Fitting an antibody Fv to a helix-turn-helix protein

The site on this helix-turn-helix protein posed a problem of mixed chemistry. Arginines, lysines and glutamates, which are costly to strip of water, lay beside prolines and other small nonpolar residues, which favor burial. A binder had to accommodate both on one largely helical surface.

Target sequence: MPKEILKPPEVARILGVSPQYVREHIRRGIWKFGECVPKKVRGKTTDEFNIYRAKFENHIGRKLNEEEIV

Starting Fv: VH: EVQLVESGGGLVKPGGSLRLSCAASGFTLSNDFMHWVRQTPEKRLEWVATIFDDDSYSYFPDSVKGRFTISRDNAKNSLYLQMNSLRAEDTAVYYCARNLFPHLNENSPDDNVWGQGTTVTVSS VL: DIVMTQTPLSLSVTPGQPASISCKSSQRLSEGDIDIEINWYLQKPGQSPQLLIYYLSIRYSGVPDRFSGSGSGTDFTLKISRVEAEDVGVYYCMQILDDPLTFGGGTKVEIK

Modelled complex:
């Protein structure tokens, strides 16, 4: 199934950065291609990060292939 | 070569304050996560503080939140830990560290670096 | 807080023999289906900690291939295929998924 929502580790691998670097840029609003749902708002044990694949592809100026998303 | 050197440790009474310094060489403190990690006398490792980019974006565990602050001075290429209201349980060797979570797909010996540590003893 | 539990607390190993260290987390170390938010550090006698394995299974620069990391969910393992004298020290796992960052209690490895 095609993946529409990416997670920080997937984006980090593609960009050559750390998952925490991705999370921080999304939390701060520096990168607009994802959102952070804080654990306090959700009543969960960890923050949730969702990266919208289409917005991310626009950011990097290319489409991802399925081998990149692992 | 990339190096971190801590200083400023010592003996302090409970309720006192201490400022630790970490001098960086071989790289510029910017666009990286920098951290303080302490090692207790029982050899447990405890994360103490993280700073990303500037002072506005710093993180602490509840055990030190409100008592410790982390900062950097880019002109001196140095990281600091200001520790206030010290308690006996703050006794430890304090390490500064670069990138506890290194860049994915990068494999360089300069990405994760630890200093040699500075000892803080909080005792009456 | 995510609690990281290491076992055993200490290991005494004959040189050339394998060693295995377990680290269990109090909750899954995952974002979606991706369980890579764990690092391993080695602290040799008299030294500061040094990174050994990052993001579950990637060996850090200069780390010999006798070291390997694996696991999923809540169960993670560091293996040393043939223990050598320079491998002596305390091994720590660390979760990097969520604040506060937390370490395991450590596993001391000695030569018998």
């Amino acid at each position: 199934m095609p993946k529409e929502i990416l997670k920080p580790p997937e984006v980090a691998r593609i960009l050559g950065v750390s998952p925490q670097y991705v999370r921080e840029h999304i939390r701060r609003g520096i990168w607009k291609f994802g959102e952070c749902v804080p654990k306090k708002v959700r009543g969960k044990t960890t923050d949730e990060f969702n990266i919208y694949r289409a917005k991310f592809e626009n950011h990097i100026g290319r489409k991802l292939n399925e081998e990149e998303i692992v | 070569e990339v190096q971190l050197v801590e200083s400023g440790g010592g003996l302090v009474k409970p309720g006192g304050s201490l400022r630790l310094s970490c001098a960086a060489s071989g790289f510029t403190l910017s666009n990286d996560f920098m951290h303080w990690v302490r090692q207790t006398p029982e050899k447990r490792l405890e994360w103490v503080a993280t700073i990303f980019d500037d002072d506005s974006y710093s993180y602490f565990p509840d055990s030190v939140k409100g008592r410790f602050t982390i900062s950097r001075d880019n002109a001196k290429n140095s990281l600091y830990l200001q520790m206030n209201s010290l308690r006996a349980e703050d006794t430890a060797v304090y390490y500064c560290a670069r990138n506890l979570f290194p860049h994915l797909n990068e494999n360089s010996p300069d990405d994760n670096v630890w200093g040699q540590g500075t000892t803080v003893t909080v005792s009456s | 807080d995510i609690v990281m539990t290491q076992t055993p607390l200490s290991l005494s190993v004959t040189p050339g023999q394998p060693a295995s260290i377990s680290c269990k987390s109090s909750q899954r170390l995952s974002e979606g289906d991706i369980d890579i938010e764990i690092n391993w550090y080695l602290q040799k006698p008299g030294q500061s900690p040094q990174l050994l394995i990052y993001y579950l299974s990637i060996r850090y620069s200069g780390v010999p291939d006798r070291f390997s990391g694996s696991g999923s969910g809540t169960d993670f393992t560091l293996k040393i295929s043939r223990v050598e004298a320079e491998d002596v020290g305390v091994y720590y796992c660390m979760q990097i998924l969520d604040d506060p960052l937390t370490f395991g209690g450590g596993t001391k490895v000695e030569i018998k």

All structures and binding effects described here were computed, and none was measured. The prefixes H: and L: mark the antibody's heavy and light chains, each numbered sequentially, and unprefixed residues belong to the target. Each variant was compared with the template, the best design up to that point, and its mutations were carried forward only where stated.

1. The first variant had asparagine in place of H:Leu104, a CDR-H3 residue that lay against Ala12 and Arg13 and shared a backbone hydrogen bond with Val17. Predicted affinity decreased. No reliable pose emerged, but a polar amide was probably a poor substitute for leucine on this nonpolar patch.

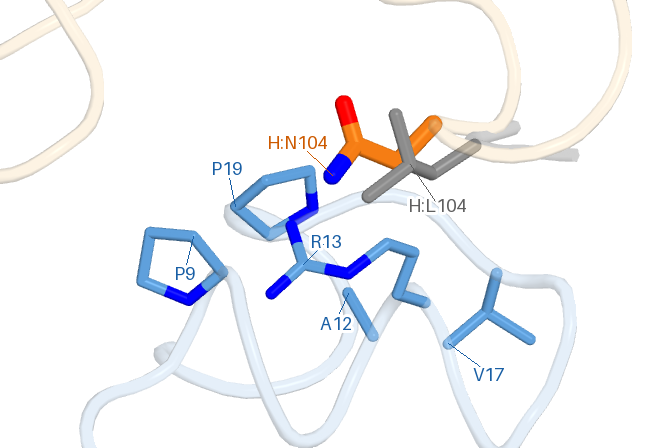
Asparagine (orange) in place of H:Leu104 (gray), with target residues Pro9, Ala12, Arg13, Val17 and Pro19 in blue. Only one of the repeated predictions is pictured each time, with dashes for its possible hydrogen bonds; only those that persist from model to model count as bonds in the text.

2. This variant combined glutamine in place of H:Pro102, valine in place of L:Ile36 and asparagine in place of L:Asp98. The proline had grazed Ser18, the isoleucine had touched Pro9, and the aspartate had paired with Lys39 while lying against Thr46 and near the like-charged Asp47. The set was predicted to be harmful. The pose was uncertain, and although losing the Lys39 salt bridge may have contributed, no mutation could be blamed alone.

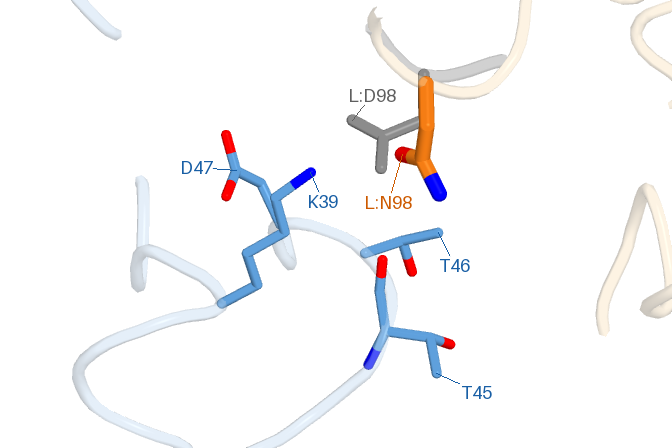
Asparagine in place of L:Asp98, overlaid on the template's pose near Lys39, Thr46 and Asp47.

3. Leucine was put in place of H:Phe33, whose ring in CDR-H1 rested on Gln20, Tyr21 and Glu24. The mutation was expected to reduce affinity. The complex could not be modelled with confidence, but leucine presumably covered less of this helix than the broad ring had.

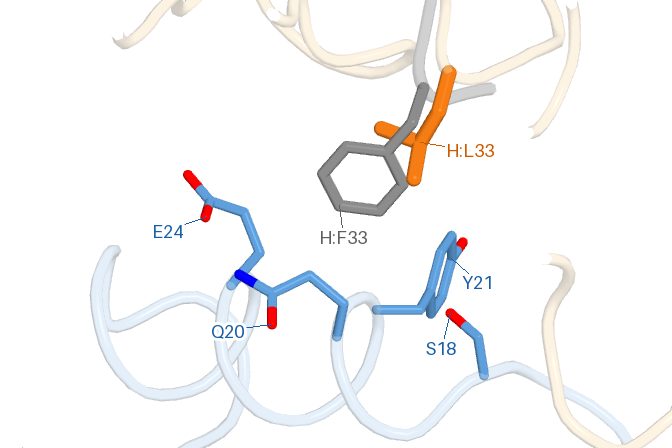
Leucine in place of H:Phe33, overlaid on the template's pose near Gln20, Tyr21 and Glu24.

4. Glycine was tried in place of H:Leu104, the neighbor of Ala12, Arg13 and Val17. This was predicted to be harmful, and no dependable contacts could be assigned. Having no side chain, glycine probably left the patch uncovered and may have loosened the loop.

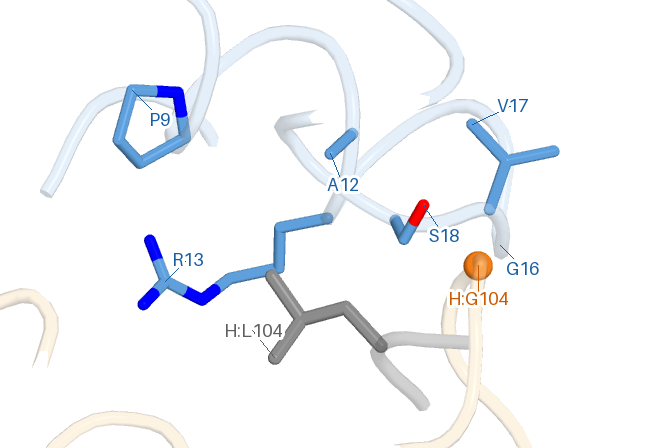
Glycine in place of H:Leu104, overlaid on the template's pose near Ala12, Arg13 and Val17.

5. Leucine in place of H:Pro102 came with lysine in place of H:Leu104 and methionine in place of L:Tyr55. The old heavy-chain residues had brushed Ser18 and covered Ala12 and Arg13, respectively, while the tyrosine had lain on Pro19. Predicted affinity decreased sharply, and the binding mode was unresolved. Lysine beside Arg13 could have been repelled, though its effect was inseparable from the others.

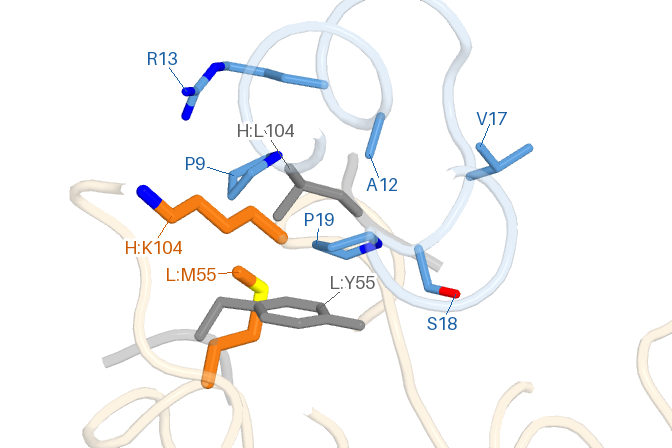
Lysine in place of H:Leu104 and methionine in place of L:Tyr55, with Ala12, Arg13 and Pro19.

6. In CDR-L3, glutamate stood in place of L:Ile96, which had only skimmed Gln20 and Arg23. The mutation was predicted to be harmless but of no clear benefit, so the template stayed. A hydrogen bond involving backbone linked the new residue to Gln20. Elsewhere, H:His103 gained contacts with Ser18 and Tyr21, H:Asn105 traded Arg13 for Gly16, and H:Leu104 lost its bond to Val17. Gains and losses may have cancelled.

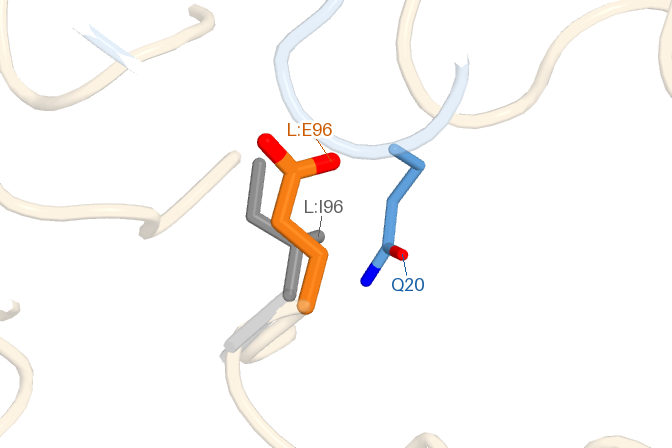
Glutamate in place of L:Ile96, with Gln20.

7. Asparagine was put in place of H:His103, which leaned on Val17 from CDR-H3. Predicted affinity increased, and this variant became the template. Asparagine kept the Val17 contact and formed a hydrogen bond to the backbone of Ser18. Its compact amide may have fitted this target loop better than the histidine ring.

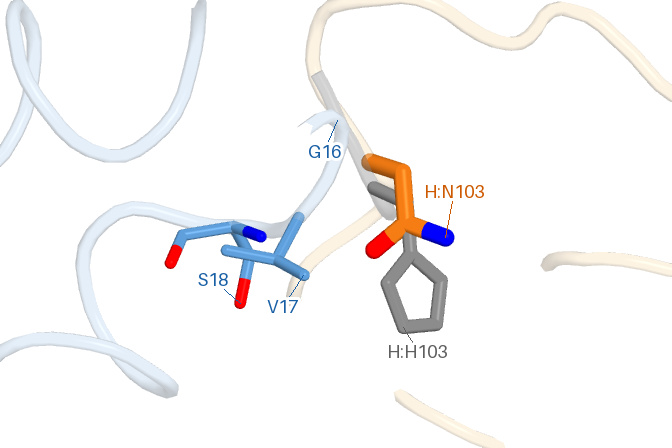
Asparagine in place of H:His103, with Gly16, Val17 and Ser18.

8. The next variant carried isoleucine in place of H:Leu29, glycine in place of H:Ser56 and asparagine in place of L:Ile58, in CDR-H1, CDR-H2 and CDR-L2. None of the old residues touched the target consistently. Together the mutations were expected to enhance affinity, and all entered the template. The new residues made no lasting contacts either, so the interface did not explain the gain.

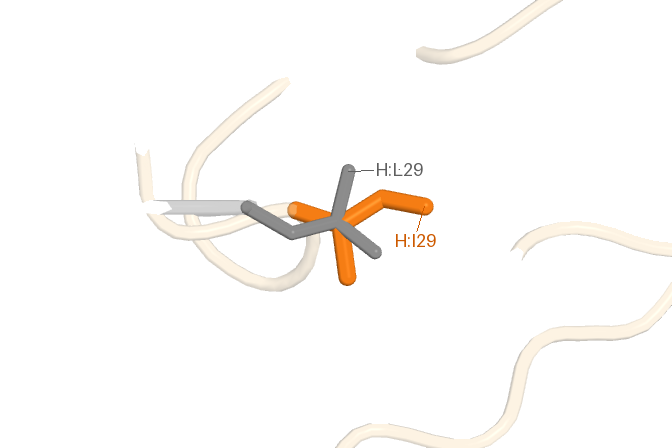
Isoleucine in place of H:Leu29, with no target residue near enough to show.

9. In CDR-L1, aspartate was tried in place of L:Glu31, which lay against Pro8 and Pro9 and formed a salt bridge with Arg23. The mutation was predicted to be helpful and was carried forward. Aspartate preserved these contacts, while L:Ile34 reached Lys7 and L:Asp35 met Pro9 and paired with Arg13, although H:Phe52 lost touch with Arg28. The shorter acid probably let the loop settle closer to the target.

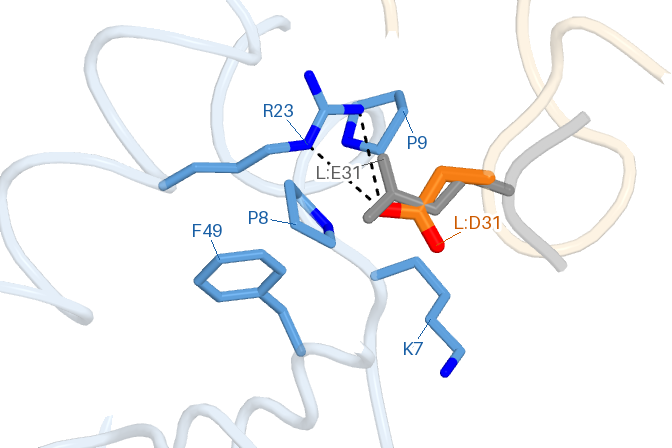
Aspartate in place of L:Glu31, with Lys7, Pro8, Pro9 and Arg23.

10. Leucine stood in place of L:Tyr55, the CDR-L2 residue resting on Pro19. A large decrease in affinity was predicted. Leucine still touched Pro19, but H:Leu104 lost its contacts with Pro9 and Pro19 and its backbone bond to Val17. Aromatic rings stack well on proline, and this one may also have braced CDR-H3.

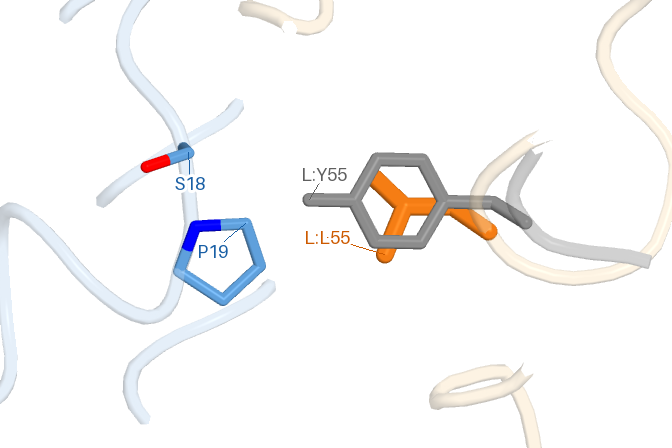
Leucine in place of L:Tyr55, with Ser18 and Pro19.

11. This variant had tyrosine in place of H:Asp55, glutamate in place of H:Phe101 and proline in place of L:Gly32. The old residues had, in that order, paired with Arg28, pressed on Gln20 and grazed Lys7. The combination was predicted to be very harmful and gave no trustworthy pose. A lost salt bridge, a buried charge or a constrained loop could each have contributed.

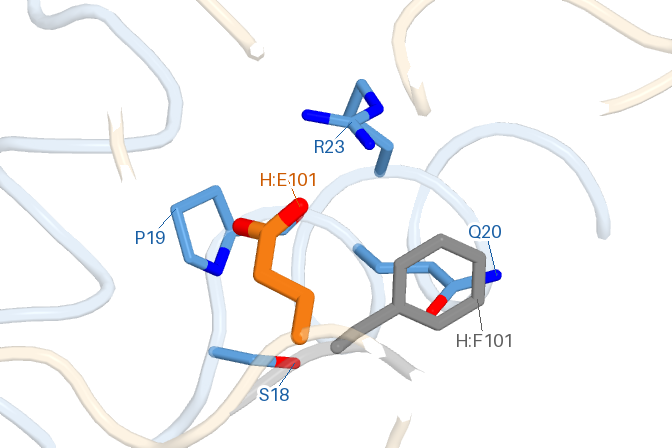
Glutamate in place of H:Phe101, with Pro19, Gln20 and Arg23.

12. Leucine in place of H:Phe101, the CDR-H3 ring against Gln20, was tested as a single mutation. It was expected to reduce affinity greatly. The new contacts were uncertain, but hydrophobicity alone seemed insufficient here, suggesting a need for the ring's size or flat face.

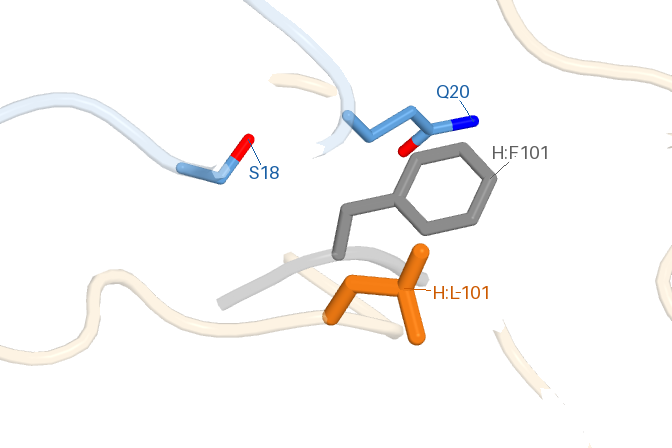
Leucine in place of H:Phe101, with Ser18 and Gln20.

13. Histidine returned in place of H:Asn103, which touched Val17. Predicted affinity decreased. Histidine retained that contact, while L:Gln27 lost a hydrogen bond to Thr45 and L:Asp31 reached Lys7. The result agreed with variant 7, yet the template no longer showed a steady bond to Ser18, so that bond alone could not explain the preference for asparagine.

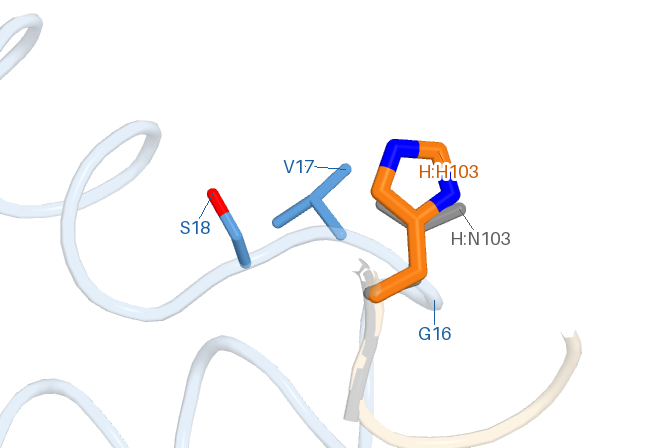
Histidine in place of H:Asn103, with Gly16, Val17 and Ser18.

14. Proline was put in place of H:Leu104, which in this template contacted Pro9, Ala12, Arg13 and Pro19 and bonded to the Val17 backbone. The mutation was predicted to be severely harmful. Of those partners only Pro19 remained, and several contacts shifted elsewhere, including a new bond from H:Asn103 to the Gly16 backbone. Proline lacks both leucine's reach and a backbone NH, which probably accounted for the losses.

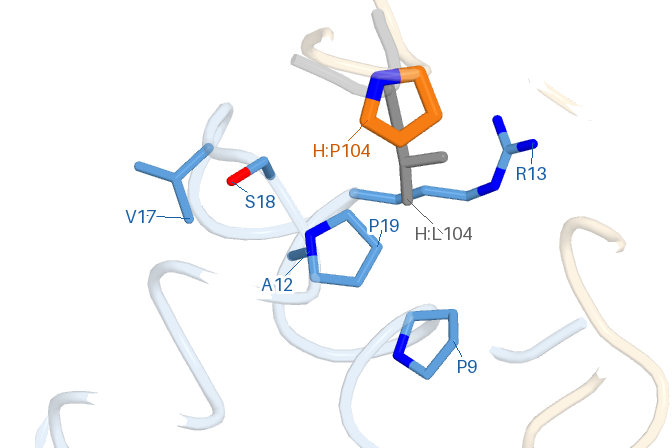
Proline in place of H:Leu104, with Pro9, Ala12, Arg13, Val17 and Pro19.

15. In CDR-H2, glycine stood in place of H:Asp53, which formed a salt bridge with Arg28. Predicted affinity was essentially unchanged, and the template was retained. Glycine made only glancing contact with Arg28. The bridge may have been dispensable because H:Asp55 paired with the same arginine.

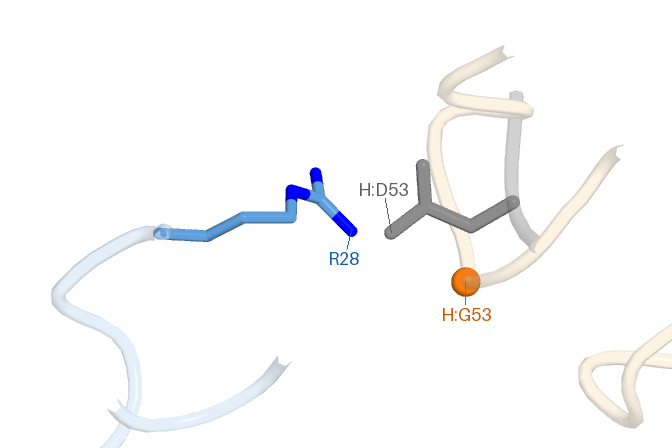
Glycine in place of H:Asp53, with Arg28.

16. Glutamate was tried in place of L:Asp35, which touched Pro9 and paired with Arg13. The mutation was expected to reduce affinity. Glutamate held no stable contact with the target, and L:Ile34 lost Lys7, although H:Phe52 regained Arg28. Since the charge was the same, the extra methylene probably spoiled the close fit of CDR-L1.

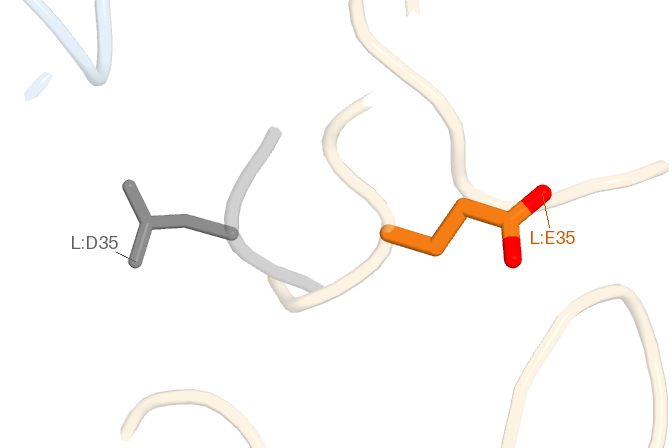
Glutamate in place of L:Asp35, with the template overlaid on the variant's pose and no target residue near enough to show.

17. Tryptophan was put in place of L:Asp31, the partner of Pro8, Pro9 and Arg23. Predicted affinity decreased steeply, and no convincing pose was found. The bulky, neutral indole could not form a salt bridge and probably crowded the prolines.

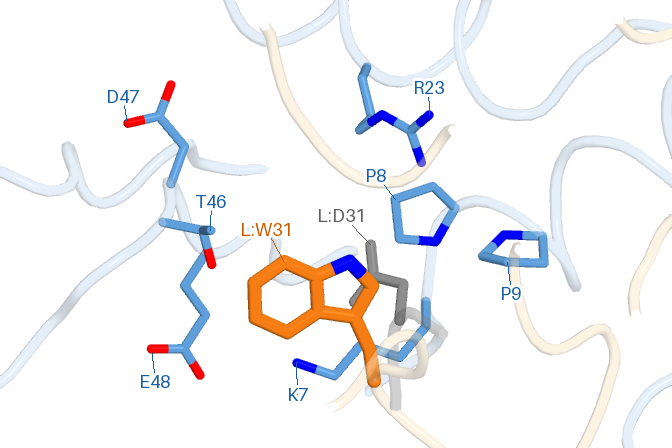
Tryptophan in place of L:Asp31, with Pro8, Pro9, Arg23 and nearby target residues.

The best design overall was variant 9, which differed from the start by H:Ile29, H:Gly56, H:Asn103, L:Asp31 and L:Asn58. Its predicted binding was far better than that of the starting Fv, and its interface was modelled with moderate confidence.

Final Fv: VH: EVQLVESGGGLVKPGGSLRLSCAASGFTISNDFMHWVRQTPEKRLEWVATIFDDDGYSYFPDSVKGRFTISRDNAKNSLYLQMNSLRAEDTAVYYCARNLFPNLNENSPDDNVWGQGTTVTVSS VL: DIVMTQTPLSLSVTPGQPASISCKSSQRLSDGDIDIEINWYLQKPGQSPQLLIYYLSNRYSGVPDRFSGSGSGTDFTLKISRVEAEDVGVYYCMQILDDPLTFGGGTKVEIK

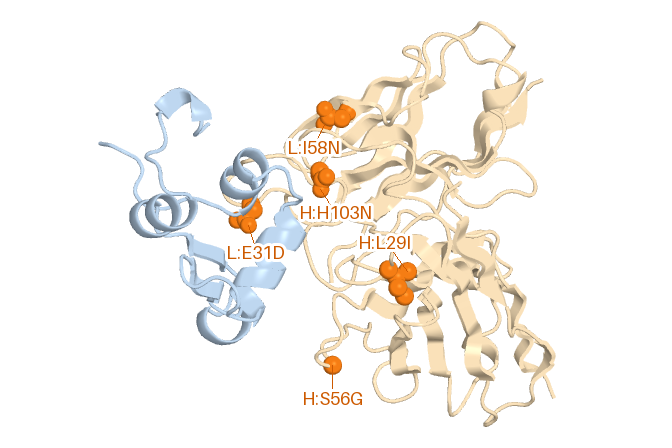
The final complex, with the target pale blue, the binder pale orange and the side chains that differ from the start as orange spheres.

For this target, the predictions favored a nonpolar center: leucine at H:104 over Pro9, Ala12, Arg13 and Pro19, and aromatic rings at H:33, H:101 and L:55 along the helix from Pro19 to Glu24. Beside Val17, they preferred asparagine to histidine at H:103. Around this center they favored short acids facing basic residues, with L:Asp31 at Arg23 and L:Asp35 at Arg13. The modelled pairs of H:Asp55 with Arg28 and L:Asp98 with Lys39 fitted that pattern but were never tested alone, while H:Asp53 appeared dispensable. The changes predicted to be worth avoiding were leucine in place of the three rings, a polar residue, glycine or proline at H:104, and longer or bulkier side chains at L:31 and L:35, even when the charge was preserved.